A tryptophan, the only one in the sequence, lay among helices and loops at the site examined here on a DUF1617 family protein from Vagococcus. The binder was a 115-residue nanobody, altered in successive steps, each compared with the best design so far, termed the parent sequence. All structures and outcomes were computed, and none was tested in the laboratory.

Target sequence: MLLNLKNKQLVSIINFLNKLELKTKESRSRSKLSNLFTEKLEELQRDEKDLLVRFSNKDGEGNPVMIGQNYDIPQETENEWIEERTALLNETISVDCSELKVHTERLTSVLNELDMILKDEDAIAYDVLLDQLEKEGDE

Starting nanobody sequence: QVQLQESGGGLVQAGGSLRLSCAVSGISFDLALIYWYRQAPGKQRELVAIIYTPIGTRYADSAKGRFTISRDNTKNTVYLQMDNLKPEDTAVYYCNARLDGEDYWGQGTQVTVSS

Structure prediction before any mutation:
Amino acid sequence: MLLNLKNKQLVSIINFLNKLELKTKESRSRSKLSNLFTEKLEELQRDEKDLLVRFSNKDGEGNPVMIGQNYDIPQETENEWIEERTALLNETISVDCSELKVHTERLTSVLNELDMILKDEDAIAYDVLLDQLEKEGDE
Amino acid sequence: QVQLQESGGGLVQAGGSLRLSCAVSGISFDLALIYWYRQAPGKQRELVAIIYTPIGTRYADSAKGRFTISRDNTKNTVYLQMDNLKPEDTAVYYCNARLDGEDYWGQGTQVTVSS
């Protein structure tokens, strides 16, 4: 089973999953899925850092100029950086759950029986995740 | 729905400090770019500082060395620490969140610096 997500959805899905109060088996299944999403989030964070480095001011040796611990992005290239970051955030990624069938099935059952009030980012994360988990069986 | 709520403004004497807060809800806070602007009476709104990520910021020249922008993703809050305040810093301060080409604005908080 492949879950098709946009990069921008990863943080809210991980945060939503981490809020769930679950029994031991269900908590293990949540952690297995959350770990896969975290791996993709780490890829996104590396790609975001690469964009910061690419668009930051450079010194005479080509190294990024830092202001304290922060990259210095010049005003004249800020719009291009925003465009590249927006494109990165809207890229669709595939999360491979083919070896986690028991855990995806258990988490799907948890989400369908969930007894909590959802709003804002949590409601969106719930919908996105459940739609992907229920779209169809393994291919 | 997106909501931005500024707080922490007030009256302060020159040389003093204030810490502004912007609480953000209804948007993917970790992904949003957060801007602080200010607008003095009769003037155009001007940039003060931006926080792109926890490690990516930009400051207007008038703010460098005196103001520090930061974010706490566990509280969905952005801060603007303003030190060594001057009468010319008097303005309404606005936070703005940008994500996916959309802008969201708070109502503003008044900062008044007396001599």

Residues were numbered sequentially along each chain, not by an antibody convention. The starting nanobody could not be placed on the target with confidence.

The first step paired Y35Q in CDR1 with I50H in CDR2 and left the modelled interaction essentially unchanged. Both changes made hydrophobic side chains more polar, but the binder's placement remained uncertain, so neither could be interpreted through contacts. The starting sequence remained the parent.

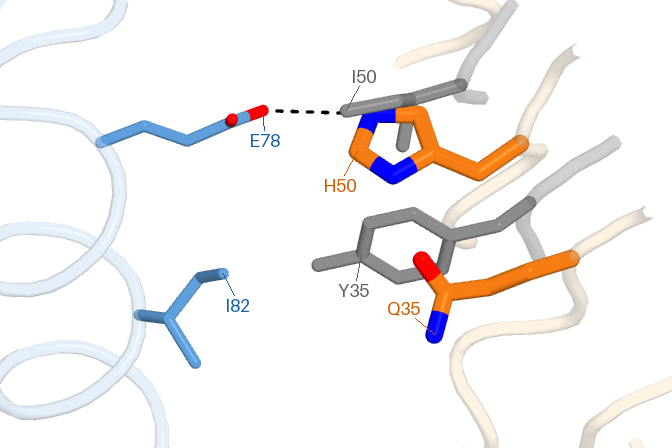
Y35Q/I50H near target E78 and I82, with old side chains in gray, new ones in orange and target residues in blue. Throughout, dashed lines are the polar contacts of just the one model drawn; the text counts only contacts that most of the models share.

Y35R alone was predicted to impair binding and was discarded. It exchanged an aromatic ring for a flexible positive side chain, but with no reliable pose for either sequence, the cause remained unclear.

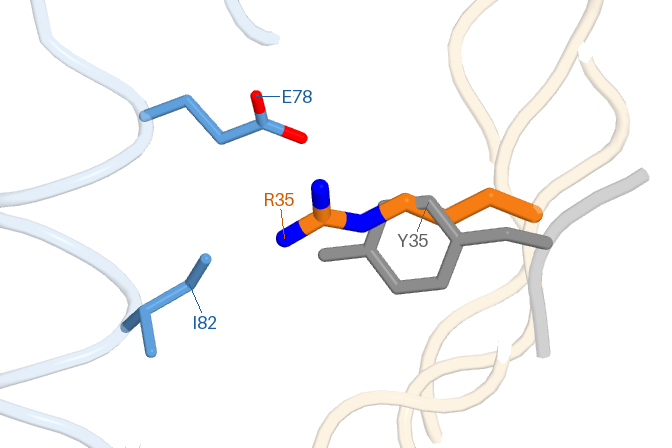
Y35R with target E78 and I82.

With I27L/T57V, the modelled interface improved, and this design became the parent sequence. A defined pose emerged, in which binder L27 in CDR1 only grazed target E121, while V57 in CDR2 packed against target I67 and N70. The main chain of V57 also hydrogen-bonded to that of Y71 and I73 in the same target loop. Valine has a methyl group where threonine has a hydroxyl, which plausibly suited the neighbouring isoleucine, although the two changes were not separated.

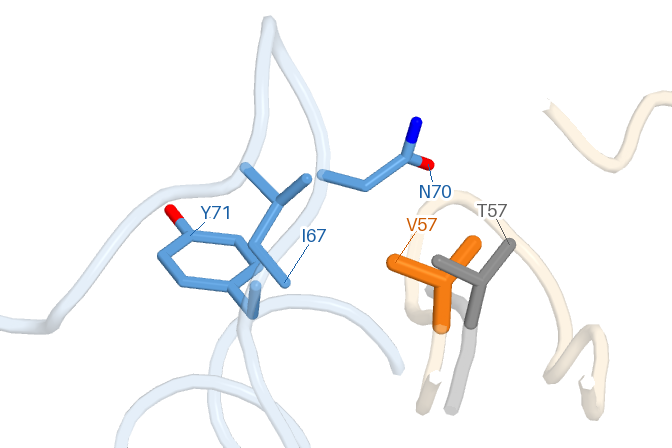
T57V with target I67, N70 and Y71.

L31H, in CDR1, made the modelled interaction weaker and was not retained. Binder L31 had packed against target K8 and L89, with its backbone hydrogen-bonded to R85, whereas the histidine variant had no dependable pose. A polar ring was probably a poor substitute against a leucine and the aliphatic stem of a lysine.

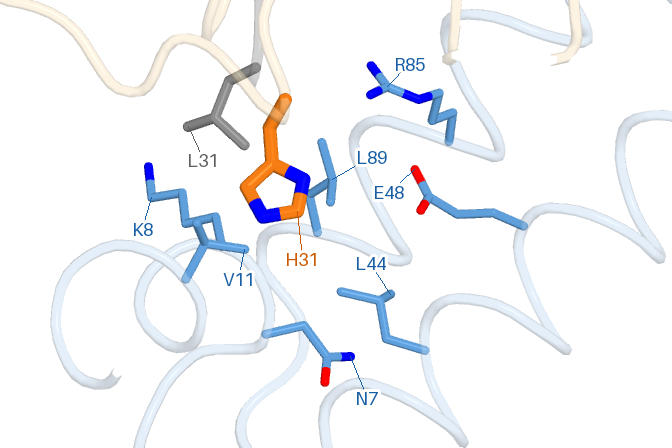
L31H with surrounding target residues, including K8, R85 and L89.

The modelled interface deteriorated sharply after L33I/G56T, and the parent was kept. Binder L33 had rested on target W81 and I82, and G56 had lain in light contact with target L52, N70 and Y71. After the changes, the pose was no longer well defined. Threonine may have crowded the glycine's position or restricted the CDR2 backbone, but the altered branching at position 33 could also have contributed.

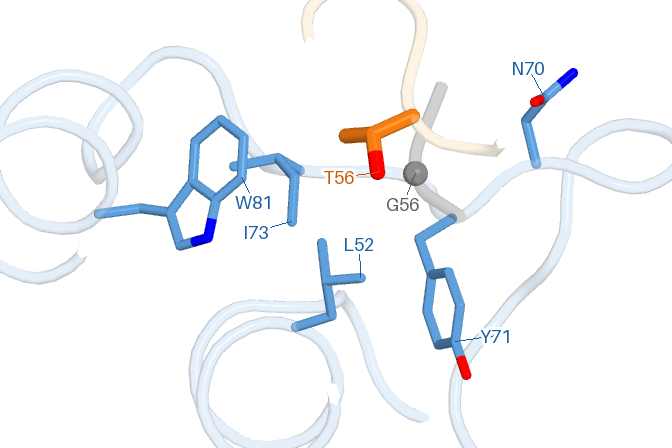
G56T with target L52, N70, Y71, I73 and W81.

The next step, L27N/D30E/R58K/R98Y, was predicted to impair binding and was set aside, the binder again losing its defined placement. In the parent, L27 and the CDR3 residue R98 had only brushed target E121 and I82, respectively, and D30 had packed on target V11. Binder R58 was more engaged, lying against target P74 and Q75 and forming a salt bridge with E78. Lysine preserves the charge but lacks arginine's broad, flat guanidinium group, a possible liability that could not be distinguished from the other changes.

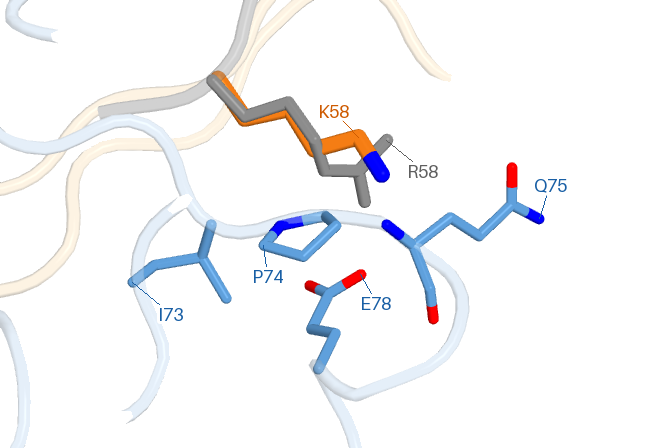
R58K with target I73, P74, Q75 and E78.

L27T/S28R/Y52Q/Y59V made the modelled interaction much weaker and was rejected. Besides the marginal contact of L27, the parent had hydrogen bonds from S28 to target E121 and packing between Y59 and target I67. Binder Y52 had lain against target I73, E78 and W81, also hydrogen-bonding to E78. No credible pose survived the changes. Removing both CDR2 aromatic rings plausibly cost hydrophobic contact, although no single change could be held responsible.

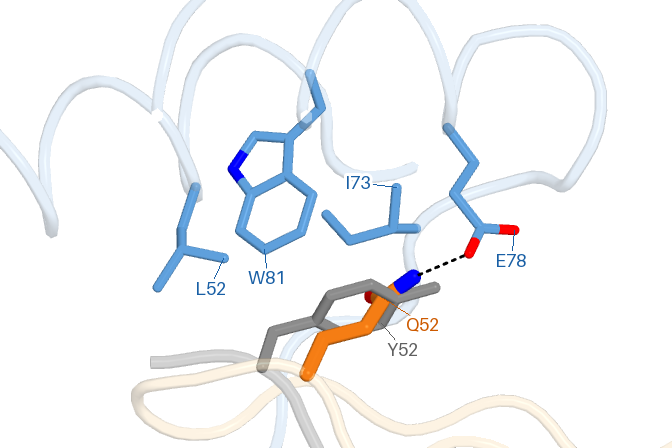
Y52Q with target L52, I73, E78 and W81.

After I55S, the modelled interface improved markedly, and the variant became the new parent. Binder I55 had packed on target Y71 and formed a main-chain hydrogen bond with it. Serine kept the bond and gave up the packing, while the backbone of binder D30 gained a hydrogen bond to target R85. The contacts did not fully explain so large a gain. A small, polar side chain may have let CDR2 settle more comfortably against the target loop.

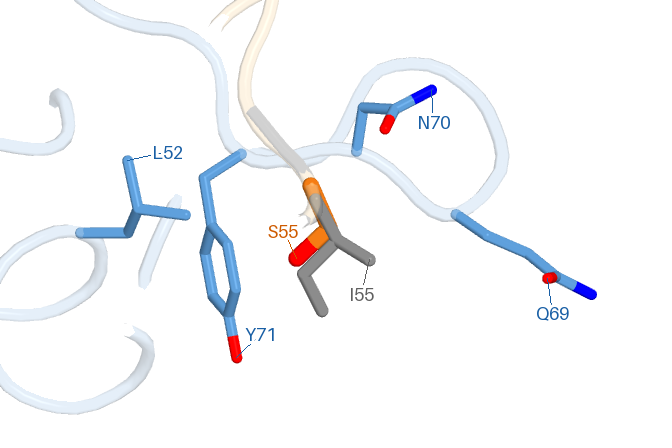
I55S with target L52, Q69, N70 and Y71.

L27A/Y35R made no appreciable difference to predicted binding, so the parent stood. Binder A27 packed on target S12, whereas leucine had skimmed E121, and binder L33 lost its packing on target I82. R35, like the tyrosine before it, made only glancing contact with target E78 and formed no salt bridge despite their opposite charges. Both positions appeared peripheral in this pose.

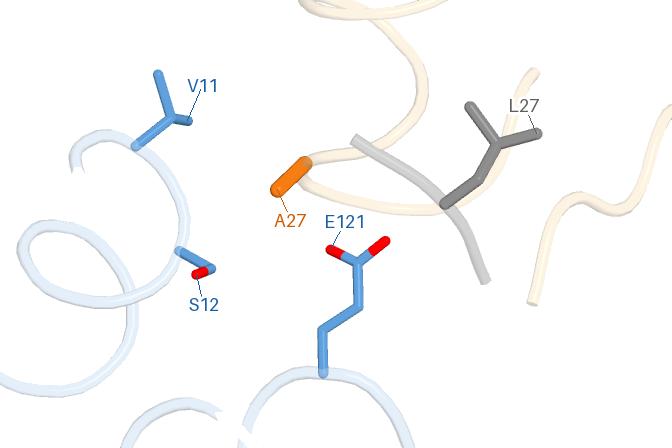
L27A with target V11, S12 and E121, the old binder superimposed on the new pose.

Y52L/T53L/S55G/V57T, all within CDR2, was predicted to impair binding severely and was not carried forward. The pose became unreliable, leaving no assurance of the packing by Y52 and V57 or of the main-chain bonds from positions 55 and 57 to the target loop. Binder T53 had sat in loose contact with target E48, L52, W81 and R85, where leucine may have been too bulky. The step also removed the ring at 52 and undid the earlier T57V, so several causes were possible.

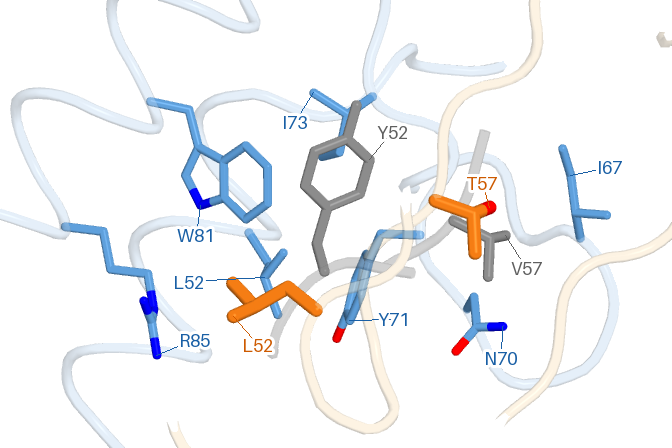
V57T and Y52L with target residues including I67, Y71, I73 and W81.

When S28R was introduced alone, the modelled interaction became weaker, and serine was retained. S28 had hydrogen-bonded to target E121. Arginine packed on that glutamate, formed a salt bridge with it and hydrogen-bonded to the backbone of target K8. Meanwhile, the backbone hydrogen bond to target R85 passed from binder D30 to T53. The added contacts did not account for the decline, but the long side chain may have shifted CDR1 or lost more in flexibility and solvation than it gained.

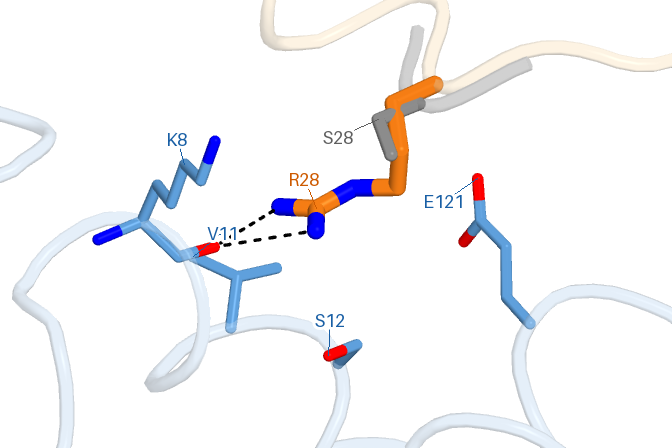
S28R with target K8, V11, S12 and E121.

The modelled interface deteriorated with L27H/L33I/Y52V/S55Q, which was dropped. Binder H27 packed more fully on target E121, and Q55 kept the main-chain bond to target Y71 while adding packing on it and a hydrogen bond to the backbone of Q69. However, binder I33 retained target I82 but lost W81, and V52 lay on W81 and R85 without reaching the tyrosine's other partners, I73 and E78. Binder R58 lost its packing on target P74, and T53 again replaced D30 in bonding to R85. Reduced coverage around the tryptophan may have outweighed the additions, though the changes were not isolated.

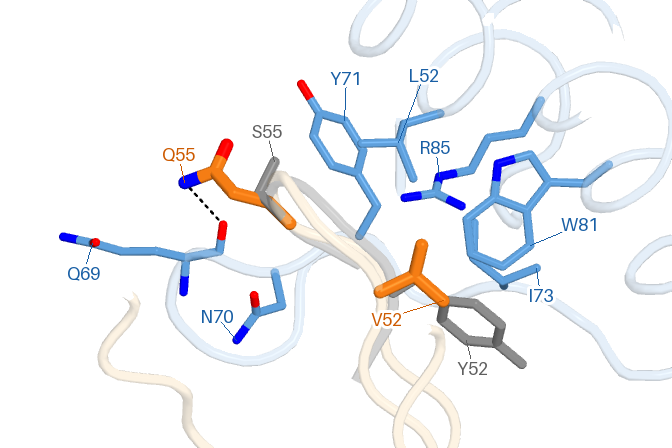
S55Q and Y52V with target residues including Q69, Y71, I73, W81 and R85.

L31D was predicted to impair binding greatly, and the parent was again kept. The leucine had packed on target K8 and L89 and bonded through its backbone to R85, but with aspartate the binder could not be positioned reliably. Although a negative charge might seem suited to the nearby lysine and arginine, this position appeared to need nonpolar surface, consistent with L31H.

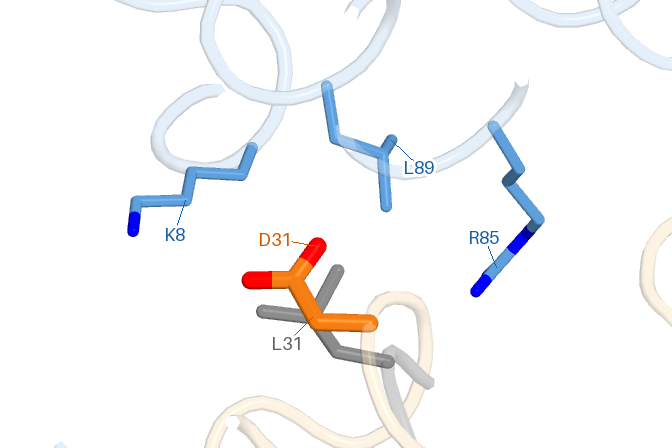
L31D with target K8, R85 and L89.

With S28A/L33D/Y52F/T53S, the modelled interaction became much stronger, and this design replaced the parent. Binder A28 traded the serine's side-chain hydrogen bond to target E121 for packing and a backbone bond. F52 lost the hydroxyl bond to target E78 but kept the ring's packing on I73, E78 and W81 and extended it to I82. D33 only brushed target I82 and R85, relinquishing the leucine's packing on W81 and I82.

Where T53 had made only loose contacts, S53 hydrogen-bonded to target R85 through both backbone and side chain. Elsewhere, binder P54 gained packing on R85, D30 lost its bond to it, and D100 in CDR3 formed a salt bridge with target K8. The smaller side chains may have allowed a closer fit against the helix bearing W81 and R85, but the gain could be assigned only to the combination.

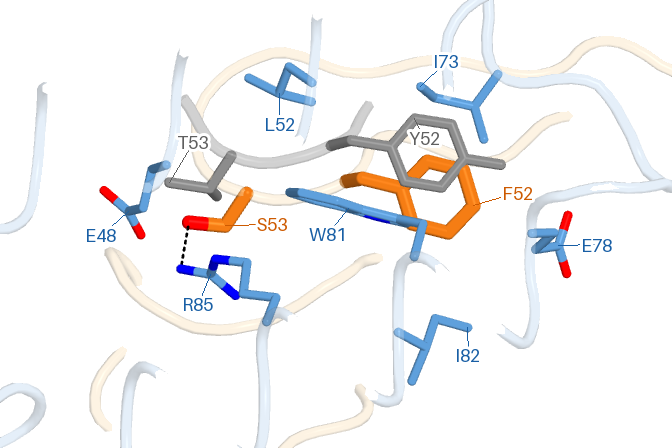
Y52F and T53S with target residues including I73, E78, W81, I82 and R85.

Applied to this new parent, L31D made the modelled interaction weaker and was not adopted. The leucine had packed on target K8 and bonded through its backbone to R85, whereas aspartate made no persistent target contact. Binder D33 gained a salt bridge with R85, but S53 lost its side-chain bond to that arginine, A28 its backbone bond to E121, and F52 its packing on I82. These scattered losses suggested that L31 helped to seat both CDR1 and CDR2.

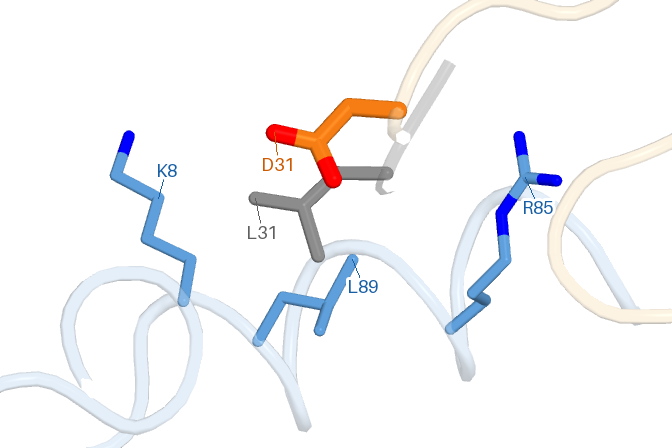
L31D in the new parent sequence, with target K8, R85 and L89.

The best design overall therefore carried I27L/S28A/L33D/Y52F/T53S/I55S/T57V. Its modelled interface was confidently defined and greatly improved over the start.

Final nanobody sequence: QVQLQESGGGLVQAGGSLRLSCAVSGLAFDLADIYWYRQAPGKQRELVAIIFSPSGVRYADSAKGRFTISRDNTKNTVYLQMDNLKPEDTAVYYCNARLDGEDYWGQGTQVTVSS

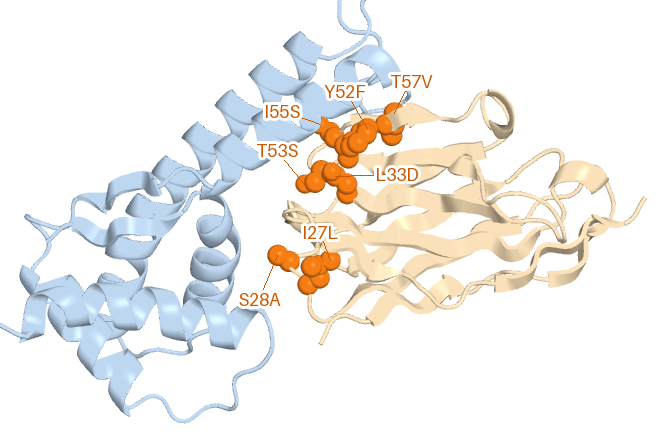
The whole final complex, with the target in pale blue, the binder in pale orange and side chains differing from the start as orange spheres.

Taken together, the predictions favored an interface carried by CDR2. An aromatic ring at binder position 52 covered target I73, E78, W81 and I82, a small hydroxyl side chain at 53 engaged R85, and P54 packed on E48, L52, W81 and R85. Serine at 55 and valine at 57 paired through their backbones with the target loop, while V57 and Y59 covered target I67 and R58 formed a salt bridge with E78. On the other side of the site, the predictions favored leucine at 31 against target K8 and a small residue at 28 beside E121, with binder D100 bonding to K8 and N90.

The clearest changes to avoid were histidine or aspartate at 31, arginine at 28 and a return to isoleucine at 55. Nonaromatic residues at 52 and threonine at 56 were also disfavored, although only in combination with other changes. Overall, the predictions favored compact side chains around a few hydrophobic anchors, and placing an opposite charge near a charged target residue was not enough to improve the modelled interface.